# Designing an antibody Fv against an archaeal exosome protein

Target, an exosome protein from Archaea: MGVHGGEWRVHASAVDDIQVIEDSLAWLSGDITSVSTQKDKSALGAPMFTIISKMTAKQSIFSLGRLQSESVKQILDSGLESRIDEDKFLHLRIDLDALCRGEGEISVDKNAMVAKGRFKLEVYPGQSVNEVAMGIFEDLRDK

Starting heavy chain (HC) and light chain (LC), each numbered sequentially: VH: EVQLQESGTELVKPGASVKISCKASGYTNKYDTIHWVKQRPEQGLEWIGYIFPYKGETKYNEKFKVKATLTADQSSSTAYMQLNSLTSEDSAVYFCKRIISPFKGEEYWGQGTTLTVSS VL: DIELTQSPSSLSASLGGKVTITCKASQDIRDHLGWYQHKPGKGPRLLIHYAVFLVPGIPSRFRGSGSGRDYSFSISNLEGGDIATYYCLQYNSKRTFGGGTKLEIK

Modelled complex:
């Protein structure tokens, strides 16, 4: 497996198409029941939404399989070390506009709206964190 | 519910250009994409490309990258496909398709535009 | 580019029968496969998306299956209205139609 679980998260406002974002996360996780929406207010009182999909290990691997082949290659080519934090979470950014069109495209634009992915890597004693993460994406590429 | 109206049948000479339109009526959303599909009688369906009207972004089948140019006018809810340097191989029916919700399989098709390139 | 090999190119069957059409991709398309019905004088109609999910309003006698590179589509309890050409479409990377299958019902 290589992961214990993961989540996708989108921050949106009242002007965003919330239902489409919810549908996109359901598609991305493969499970509509994994998607929840939290409505809050900004400091100025405007409605704000946090849409989250929390995933099991199996759902996390399925979800990573939604990435386009070009995005998997881009991740492998750029390396995974910079995407992994000290707590062994792998971080990914999916372009939100593409996601809402049914495309799993890694974002390279720091100003773009995104779905933020966070995946807890399953690393046993003697394994490298980077080797575990590379193995996951090599499997996605070769599938 | 959405309905797509394509421009009418075209008869053109080799070497000319043509611009086919696809107008939507009814509600659309900012994530809609418009796809173009070529049908030749004995050769089935070929995907030409799509346009994402909100940002004007396009993606093409490599076979059509020089042949076709996709544009859109959001104010009129109309997408366009221009075909250049027409030959007899371009004689076909051309469909537009608007994808409203890819996750629910919600898409709508135009009636098709027949293009005949005379020898 | 991803190629789709659709088989057979044509078939004939009886009312009330069952037919199966296959679609093989040149590489893994991760269930990014749709099945279309196309009748003369009309635009194509999407029947099944993501390999197995019926579009709302499509009868359950239409069924999709498969994964990876190998996909199947079946129509049970054939009706006269099922006379059409059927296409698979991959959308994992750009879009590619299969060659189509003409269905006749005698």
């Amino acid at each position: 497996m290589g992961v214990h679980g993961g989540e996708w998260r989108v921050h949106a406002s009242a002007v965003d198409d919330i239902q489409v974002i919810e549908d996109s996360l359901a598609w991305l996780s493969g499970d509509i029941t994994s998607v929840s929406t939290q409505k809050d207010k900004s400091a100025l009182g405007a409605p704000m939404f946090t849409i989250i999909s929390k995933m099991t290990a199996k759902q996390s691997i399925f979800s990573l399989g939604r990435l386009q082949s070009e995005s998997v290659k881009q991740i492998l080519d750029s390396g995974l070390e910079s995407r992994i934090d000290e707590d062994k979470f792998l971080h990914l950014r999916i372009d939100l506009d593409a996601l809402c069109r049914g495309e799993g495209e890694i974002s390279v634009d720091k100003n773009a709206m995104v779905a933020k992915g966070r995946f807890k890597l399953e690393v046993y004693p003697g394994q490298s964190v980077n080797e575990v993460a590379m193995g996951i994406f090599e499997d996605l590429r070769d599938k | 519910e959405v309905q797509l109206q394509e421009s009418g049948t075209e008869l053109v000479k080799p070497g000319a250009s043509v611009k086919i339109s696809c107008k939507a009526s009814g509600y659309t959303n900012k994530y809609d994409t418009i796809h173009w599909v070529k049908q030749r009688p004995e050769q089935g369906l070929e995907w030409i490309g799509y346009i994402f009207p909100y940002k004007g972004e396009t993606k093409y089948n490599e076979k059509f990258k020089v042949k076709a140019t996709l544009t859109a006018d959001q104010s009129s809810s109309t997408a366009y496909m221009q075909l250049n340097s027409l030959t007899s191989e371009d004689s076909a029916v051309y469909f537009c398709k608007r994808i409203i919700s890819p996750f629910k399989g919600e898409e709508y098709w135009g009636q098709g535009t027949t293009l005949t390139v005379s020898s | 580019d991803i190629e789709l090999t659709q088989s057979p190119s044509s078939l004939s069957a009886s009312l009330g029968g069952k037919v199966t059409i296959t679609c093989k991709a040149s590489q893994d398309i991760r269930d990014h496969l749709g099945w279309y019905q196309h009748k003369p004088g009309k635009g194509p109609r999407l029947l099944i998306h993501y390999a197995v999910f019926l579009v709302p309003g499509i009868p359950s006698r239409f069924r999709g299956s498969g994964s990876g590179r190998d996909y199947s589509f079946s129509i049970s309890n054939l009706e006269g209205g099922d006379i059409a050409t059927y296409y698979c479409l991959q959308y994992n990377s750009k879009r590619t139609f299969g060659g189509g299958t003409k269905l006749e019902i005698k």

Every structure and binding effect described here is computed rather than measured.

## HC Thr33Ile, Phe52Leu and Phe103Leu

Q: HC Thr33 touches target Arg101, HC Phe52 touches target Asp97 and Arg101, and HC Phe103 lies against target Asp23, Ser24, Trp27, Cys100 and Gly102. Does combining HC Thr33Ile, Phe52Leu and Phe103Leu weaken or strengthen binding?

A: It greatly weakens predicted binding, so the start remains the baseline. No reliable bound arrangement emerges. Lost aromatic packing is a plausible cause, but this variant cannot separate the substitutions.

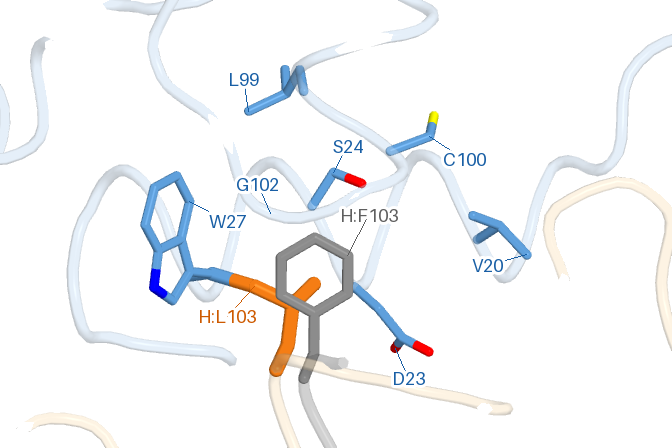
HC Phe103Leu near target Trp27 and Cys100, with the old side chain gray, the new one orange and target residues blue. Dashes in these pictures mark polar contacts in a single prediction; the text counts only contacts that most of the models share.

## HC Lys104Arg

Q: HC Lys104, in CDR-H3, forms a salt bridge with target Asp23. True or false: Lys104Arg would boost affinity.

A: False; predicted affinity stays level, and the baseline stands. Arginine makes the same bridge, suggesting either positive side chain serves.

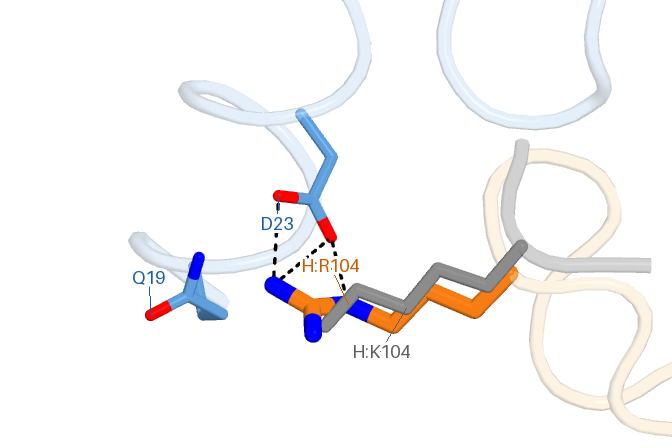
HC Lys104Arg beside target Gln19 and Asp23.

## HC Phe52Tyr

Q: HC Phe52, in CDR-H2, rests on target Asp97 and Arg101. Is Phe52Tyr worth synthesizing for tighter binding?

A: Likely yes: predicted binding improves, and this becomes the baseline. Tyrosine keeps a ring against target Arg101, while HC Tyr50 loses its hydrogen bond to target Glu103. The hydroxyl may suit these charged surroundings, though the contacts do not explain the gain.

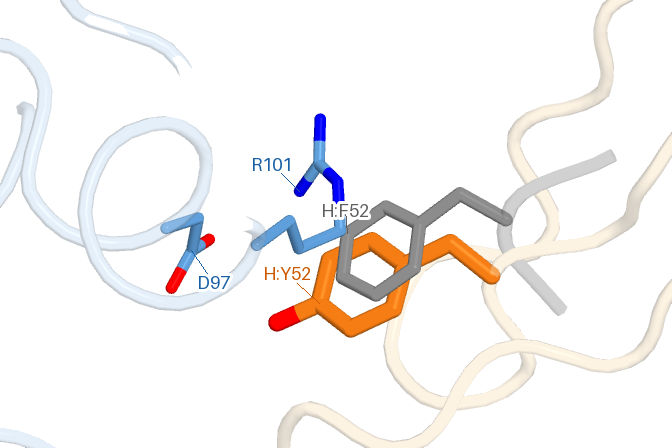
HC Phe52Tyr beside target Asp97 and Arg101.

## HC Asn29Tyr

Q: HC Asn29, in CDR-H1, only grazes target Asp17 and Val20. Does Asn29Tyr favor or disfavor binding?

A: Neither, by prediction, so asparagine stays. Tyrosine leans on target Val20 and LC His32 meets target Arg66, but HC Glu57 and Lys104 lose their salt bridges. These changes may cancel.

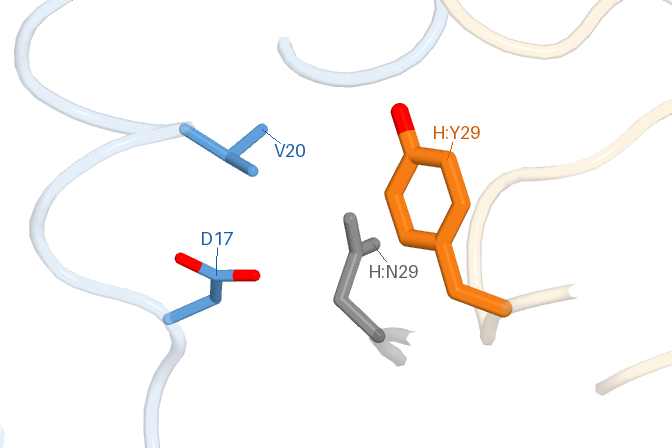
HC Asn29Tyr beside target Asp17 and Val20.

## HC Lys104Arg alongside Tyr52

Q: HC Lys104 still pairs with target Asp23. What happens to binding when the baseline with HC Tyr52 carries Lys104Arg?

A: Modelled binding stays level, and lysine is retained. The salt bridge persists, so arginine apparently adds little.

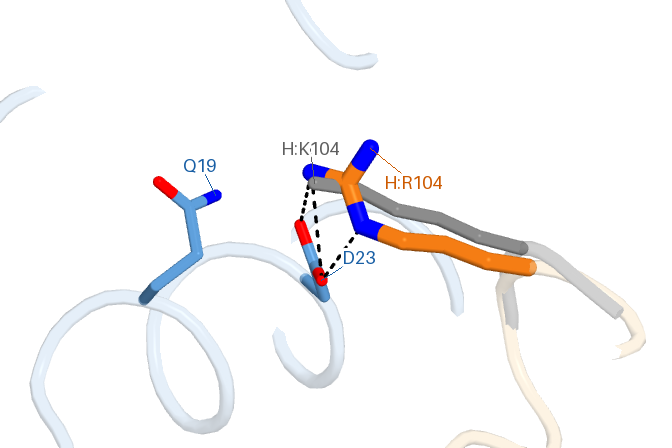
HC Lys104Arg with target Gln19 and Asp23.

## HC Asn29Thr

Q: HC Asn29 sits just within reach of target Asp17 and Val20. Does Asn29Thr weaken or strengthen binding?

A: Neither; predicted binding is steady and the baseline is unchanged. Threonine merely brushes target Asp17, probably too lightly to matter.

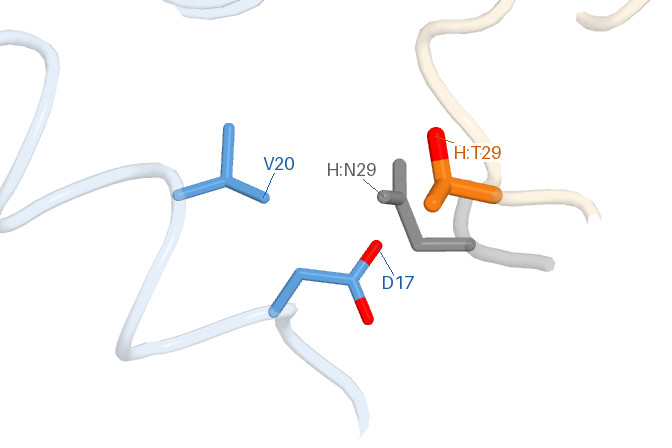
HC Asn29Thr near target Asp17 and Val20.

## HC Tyr31Met

Q: HC Tyr31, in CDR-H1, nestles against target Val20, Asp97 and Cys100. True or false: Tyr31Met would boost affinity.

A: False; computed affinity falls sharply, and tyrosine stays. The variant cannot be placed reliably on the target. Flexible methionine probably cannot replace a broad ring spanning these helical residues.

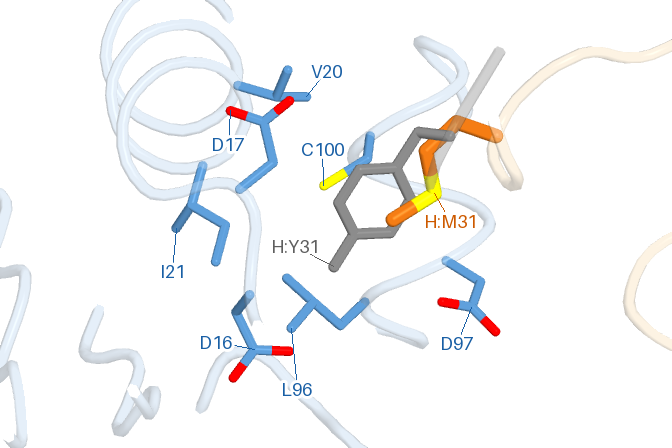
HC Tyr31Met among target Val20, Asp97 and Cys100.

## HC Phe103Trp

Q: HC Phe103, in CDR-H3, contacts target Asp23, Ser24, Trp27, Cys100 and Gly102. Is Phe103Trp worth making for tighter binding?

A: No, it is predicted to bind worse and is dropped. Tryptophan keeps those partners and adds target Val20. HC Pro102 reaches target Gly102 and LC Asn92 hydrogen-bonds to target Ser69, but HC Glu57 loses its bridge to target Arg101. The larger ring may shift the antibody into a poorer fit despite the added contacts.

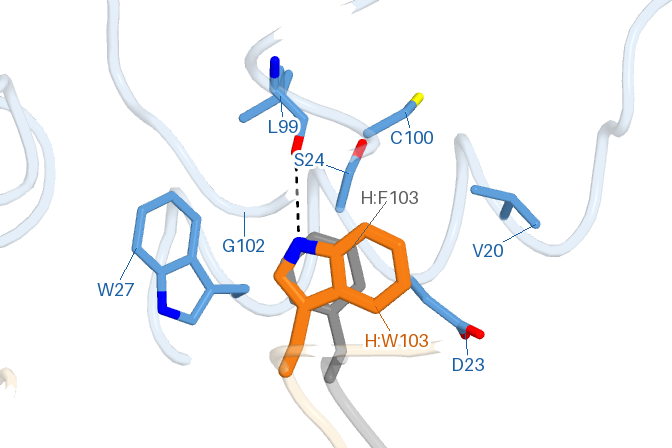
HC Phe103Trp among target Val20, Trp27 and Cys100.

## HC Phe103Leu

Q: HC Phe103 sits between the target helices bearing Trp27 and Cys100. Does Phe103Leu alone favor or disfavor binding?

A: It strongly disfavors predicted binding, leaving no dependable complex, so phenylalanine stays. Leucine is hydrophobic too, but probably lacks the size and flat face needed. This substitution could by itself account for the earlier triple variant's decline.

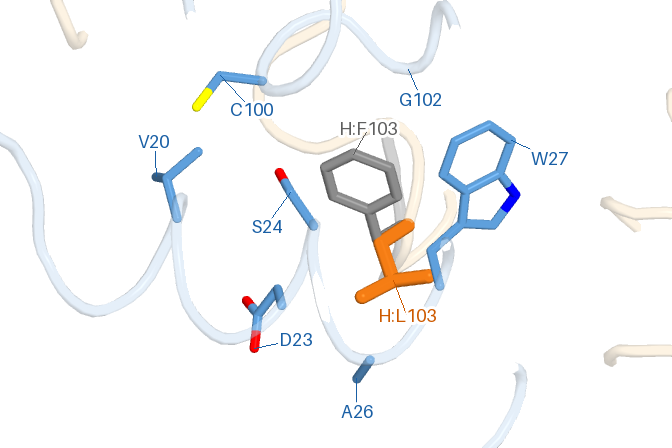
HC Phe103Leu among target Ser24, Trp27 and Cys100.

## HC Tyr31Leu

Q: HC Tyr31 covers target Val20, Asp97 and Cys100. What happens to binding with Tyr31Leu?

A: Modelled binding deteriorates severely, and the baseline stands. The bound arrangement is uncertain, as with methionine, suggesting that hydrophobicity alone cannot replace tyrosine's ring and hydroxyl.

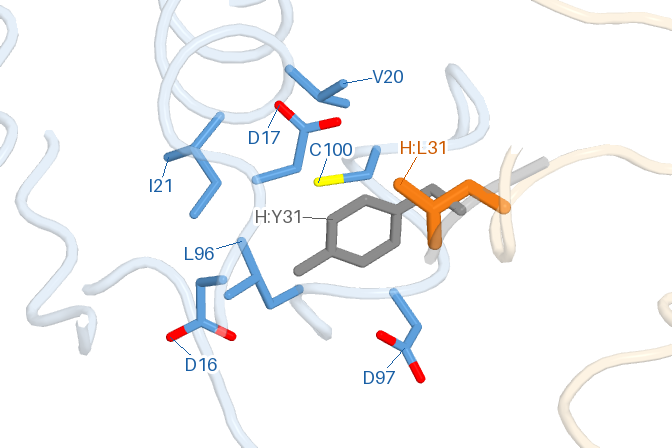
HC Tyr31Leu among target Val20, Asp97 and Cys100.

## HC Ser101Arg and Lys104Arg with LC Asp31Gly

Q: HC Ser101 (CDR-H3) and LC Asp31 (CDR-L1) have no lasting target contact, while HC Lys104 bridges to target Asp23. Do HC Ser101Arg, HC Lys104Arg and LC Asp31Gly together weaken or strengthen binding?

A: They strengthen predicted binding, and all enter the baseline. HC Arg101 bridges to target Asp23 and lies along target Gln19, hydrogen-bonding to it. HC Arg104 rests against target Asp23, and LC Gly31 makes no stable contact. HC Phe103 trades target Cys100 for Leu99, HC Pro102 gains target Gly102, and LC Tyr50 loses its hydrogen bond to target Trp27. A more positive binder plausibly suits this acidic patch, but no single substitution can be credited.

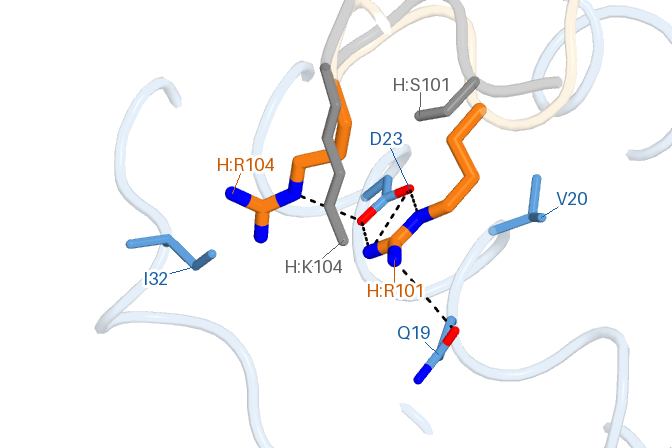
HC Ser101Arg and Lys104Arg near target Gln19 and Asp23.

## HC Pro102Ile

Q: HC Pro102, in CDR-H3, touches target Arg101 and Gly102. True or false: Pro102Ile would boost affinity.

A: True; predicted affinity rises, making this the baseline. Isoleucine keeps the same partners, HC Lys30 gains a salt bridge to target Asp97, and HC Phe103 leaves target Leu99. The branched side chain may fit more snugly, or removing proline may let the loop settle.

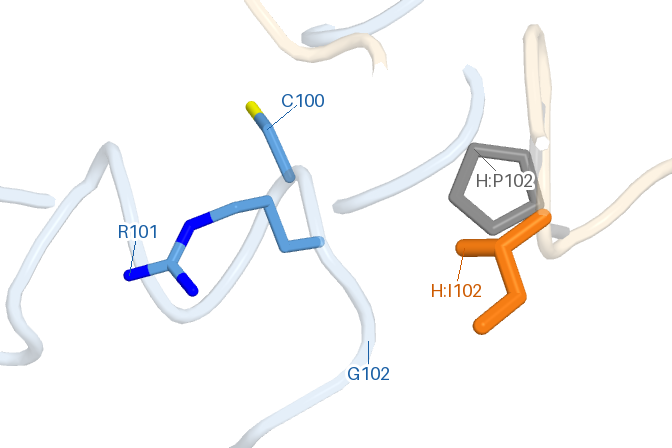
HC Pro102Ile beside target Arg101 and Gly102.

## HC Glu57Met

Q: HC Glu57, in CDR-H2, forms a salt bridge with target Arg101. Is Glu57Met worth synthesizing for tighter binding?

A: Probably not; computed binding looks unchanged, so glutamate stays. Methionine scarcely reaches target Arg101, HC Lys30 and Arg104 lose salt bridges, and LC Arg30 loses its hydrogen bond to the target Leu67 backbone. These losses leave the level outcome unexplained.

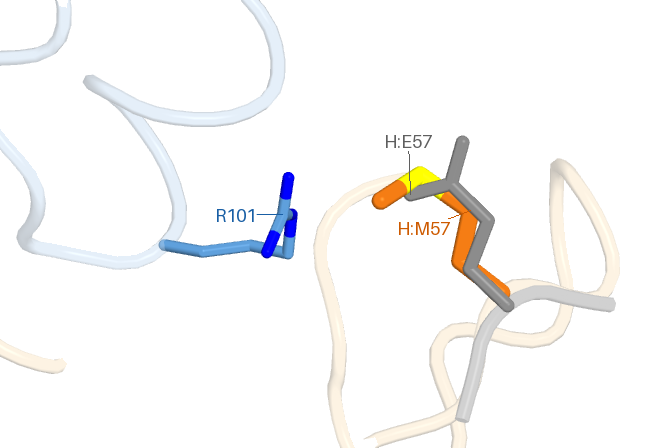
HC Glu57Met beside target Arg101.

## HC Asn29Thr alongside Ile102

Q: HC Asn29 now rests against target Asp17. Does Asn29Thr favor or disfavor binding in this setting?

A: It is predicted to do neither and is not kept. Threonine contacts target Asp17 and Val20, but HC Lys30 loses its bridge to target Asp97, perhaps offsetting the extra packing.

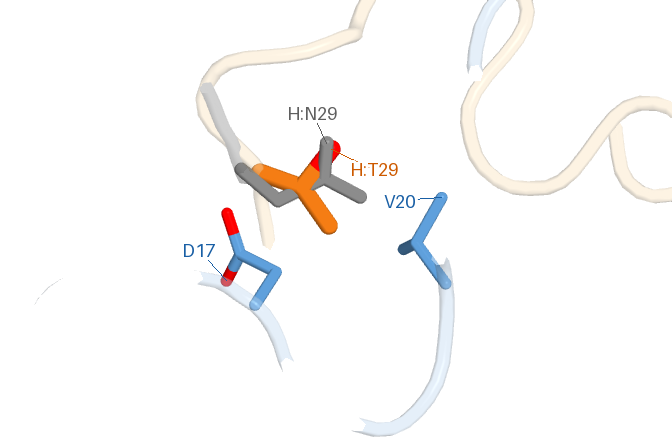
HC Asn29Thr with target Asp17 and Val20.

## HC Lys30Arg with LC Tyr50Phe

Q: HC Lys30, in CDR-H1, bridges to target Asp16 and Asp97, and its backbone hydrogen-bonds to target Asp17. LC Tyr50, in CDR-L2, lies against target Trp27. What happens to binding with HC Lys30Arg and LC Tyr50Phe?

A: Predicted binding improves, and both join the baseline. HC Arg30 keeps the salt bridges without the backbone bond, and LC Phe50 stays on target Trp27. HC Phe103 regains target Cys100 and HC Arg104 meets target Gln19. HC Asn29 and Tyr31 release target Asp17, and HC Arg101 loses its hydrogen bond to target Gln19. Arginine may span the aspartates better, or phenylalanine may better suit the tryptophan; their effects are not separated.

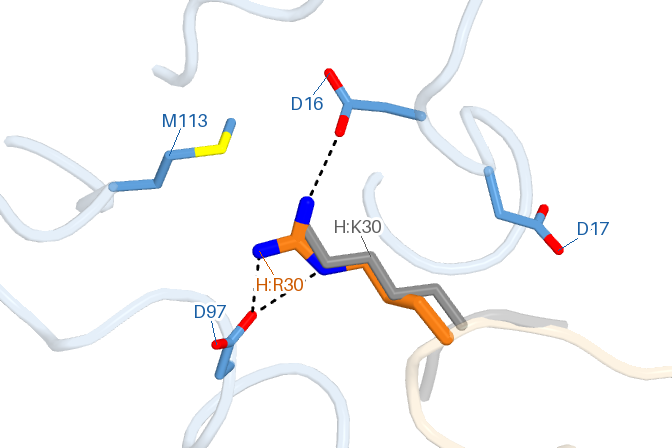
HC Lys30Arg near target Asp16, Asp17 and Asp97.

## HC Arg30Asp

Q: HC Arg30 pairs with target Asp16 and Asp97. Does Arg30Asp weaken or strengthen binding?

A: It weakens modelled binding, so arginine stays. Those bridges vanish, and aspartate sits near the like charge of target Asp17 while hydrogen-bonding to it through its own backbone. Lost attraction and new repulsion probably outweigh a regained bridge between HC Arg101 and target Asp23.

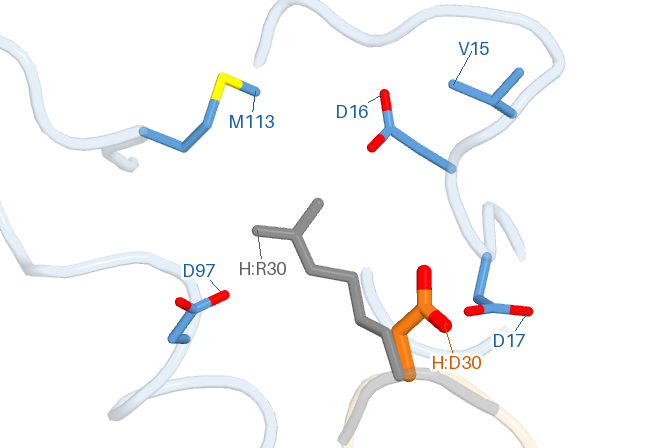
HC Arg30Asp near target Asp16, Asp17 and Asp97.

## HC Arg30Glu

Q: HC Arg30 links target Asp16, in a loop, with target Asp97, in a helix. True or false: Arg30Glu would boost affinity.

A: False; predicted affinity goes down, and the baseline holds. Glutamate hydrogen-bonds with target Asp17 but brings negative charge close to both it and target Asp16. As with aspartate, HC Phe103 loses target Cys100 and HC Arg104 loses target Gln19. Both acids fare worse, which points to charge rather than length.

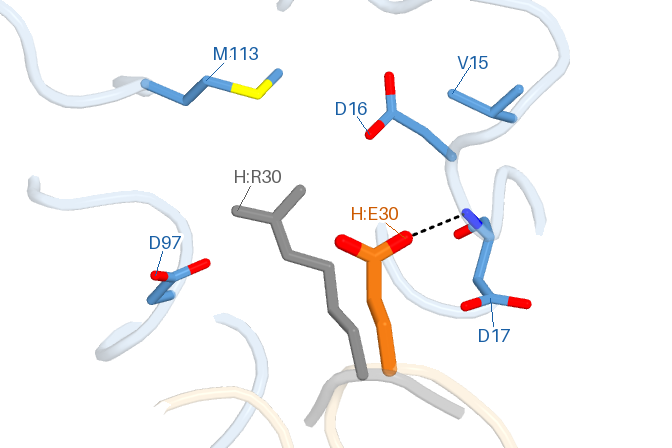
HC Arg30Glu near target Asp16, Asp17 and Asp97.

## The resulting design

The best design carries HC Lys30Arg, Phe52Tyr, Ser101Arg, Pro102Ile and Lys104Arg, plus LC Asp31Gly and Tyr50Phe. It is predicted to bind far better than the start, with a confidently modelled interface.

Final sequence: VH: EVQLQESGTELVKPGASVKISCKASGYTNRYDTIHWVKQRPEQGLEWIGYIYPYKGETKYNEKFKVKATLTADQSSSTAYMQLNSLTSEDSAVYFCKRIIRIFRGEEYWGQGTTLTVSS VL: DIELTQSPSSLSASLGGKVTITCKASQDIRGHLGWYQHKPGKGPRLLIHFAVFLVPGIPSRFRGSGSGRDYSFSISNLEGGDIATYYCLQYNSKRTFGGGTKLEIK

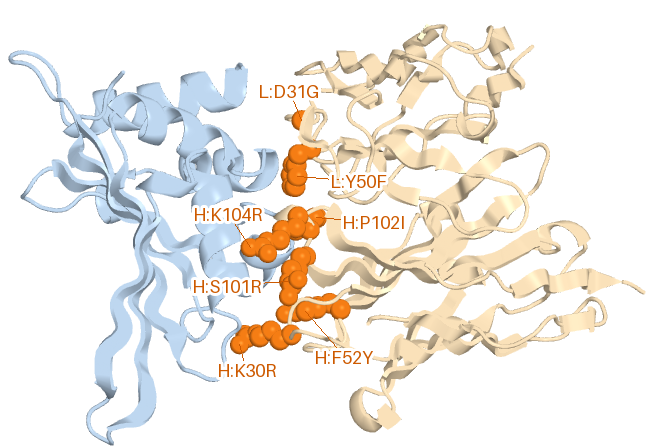
The whole final complex, with the target pale blue, the binder pale orange and side chains that differ from the start as orange spheres.

## What this target wants from a binder

The predictions favor aromatic anchors on the target's helices: HC Tyr31 against target Val20, Asp97 and Cys100, and HC Phe103 between target Trp27 and Cys100. Around target Arg101 they prefer tyrosine at HC 52 and isoleucine at HC 102, while a ring at LC 50 rests on target Trp27.

They also favor positive side chains facing the target's acids: HC 30 toward target Asp16 and Asp97, and HC 104 toward target Asp23, where lysine and arginine fare alike when tested alone. HC Arg101 and LC Gly31 belong to a favorable combination, but neither shows a steady contact in the final model.

The predictions argue against leucine or methionine at HC 31, leucine or tryptophan at HC 103, and acids at HC 30. The substitutions tried at HC 29 and HC 57 make little difference. Overall, they favor well-fitted rings and complementary charge over simply adding contacts.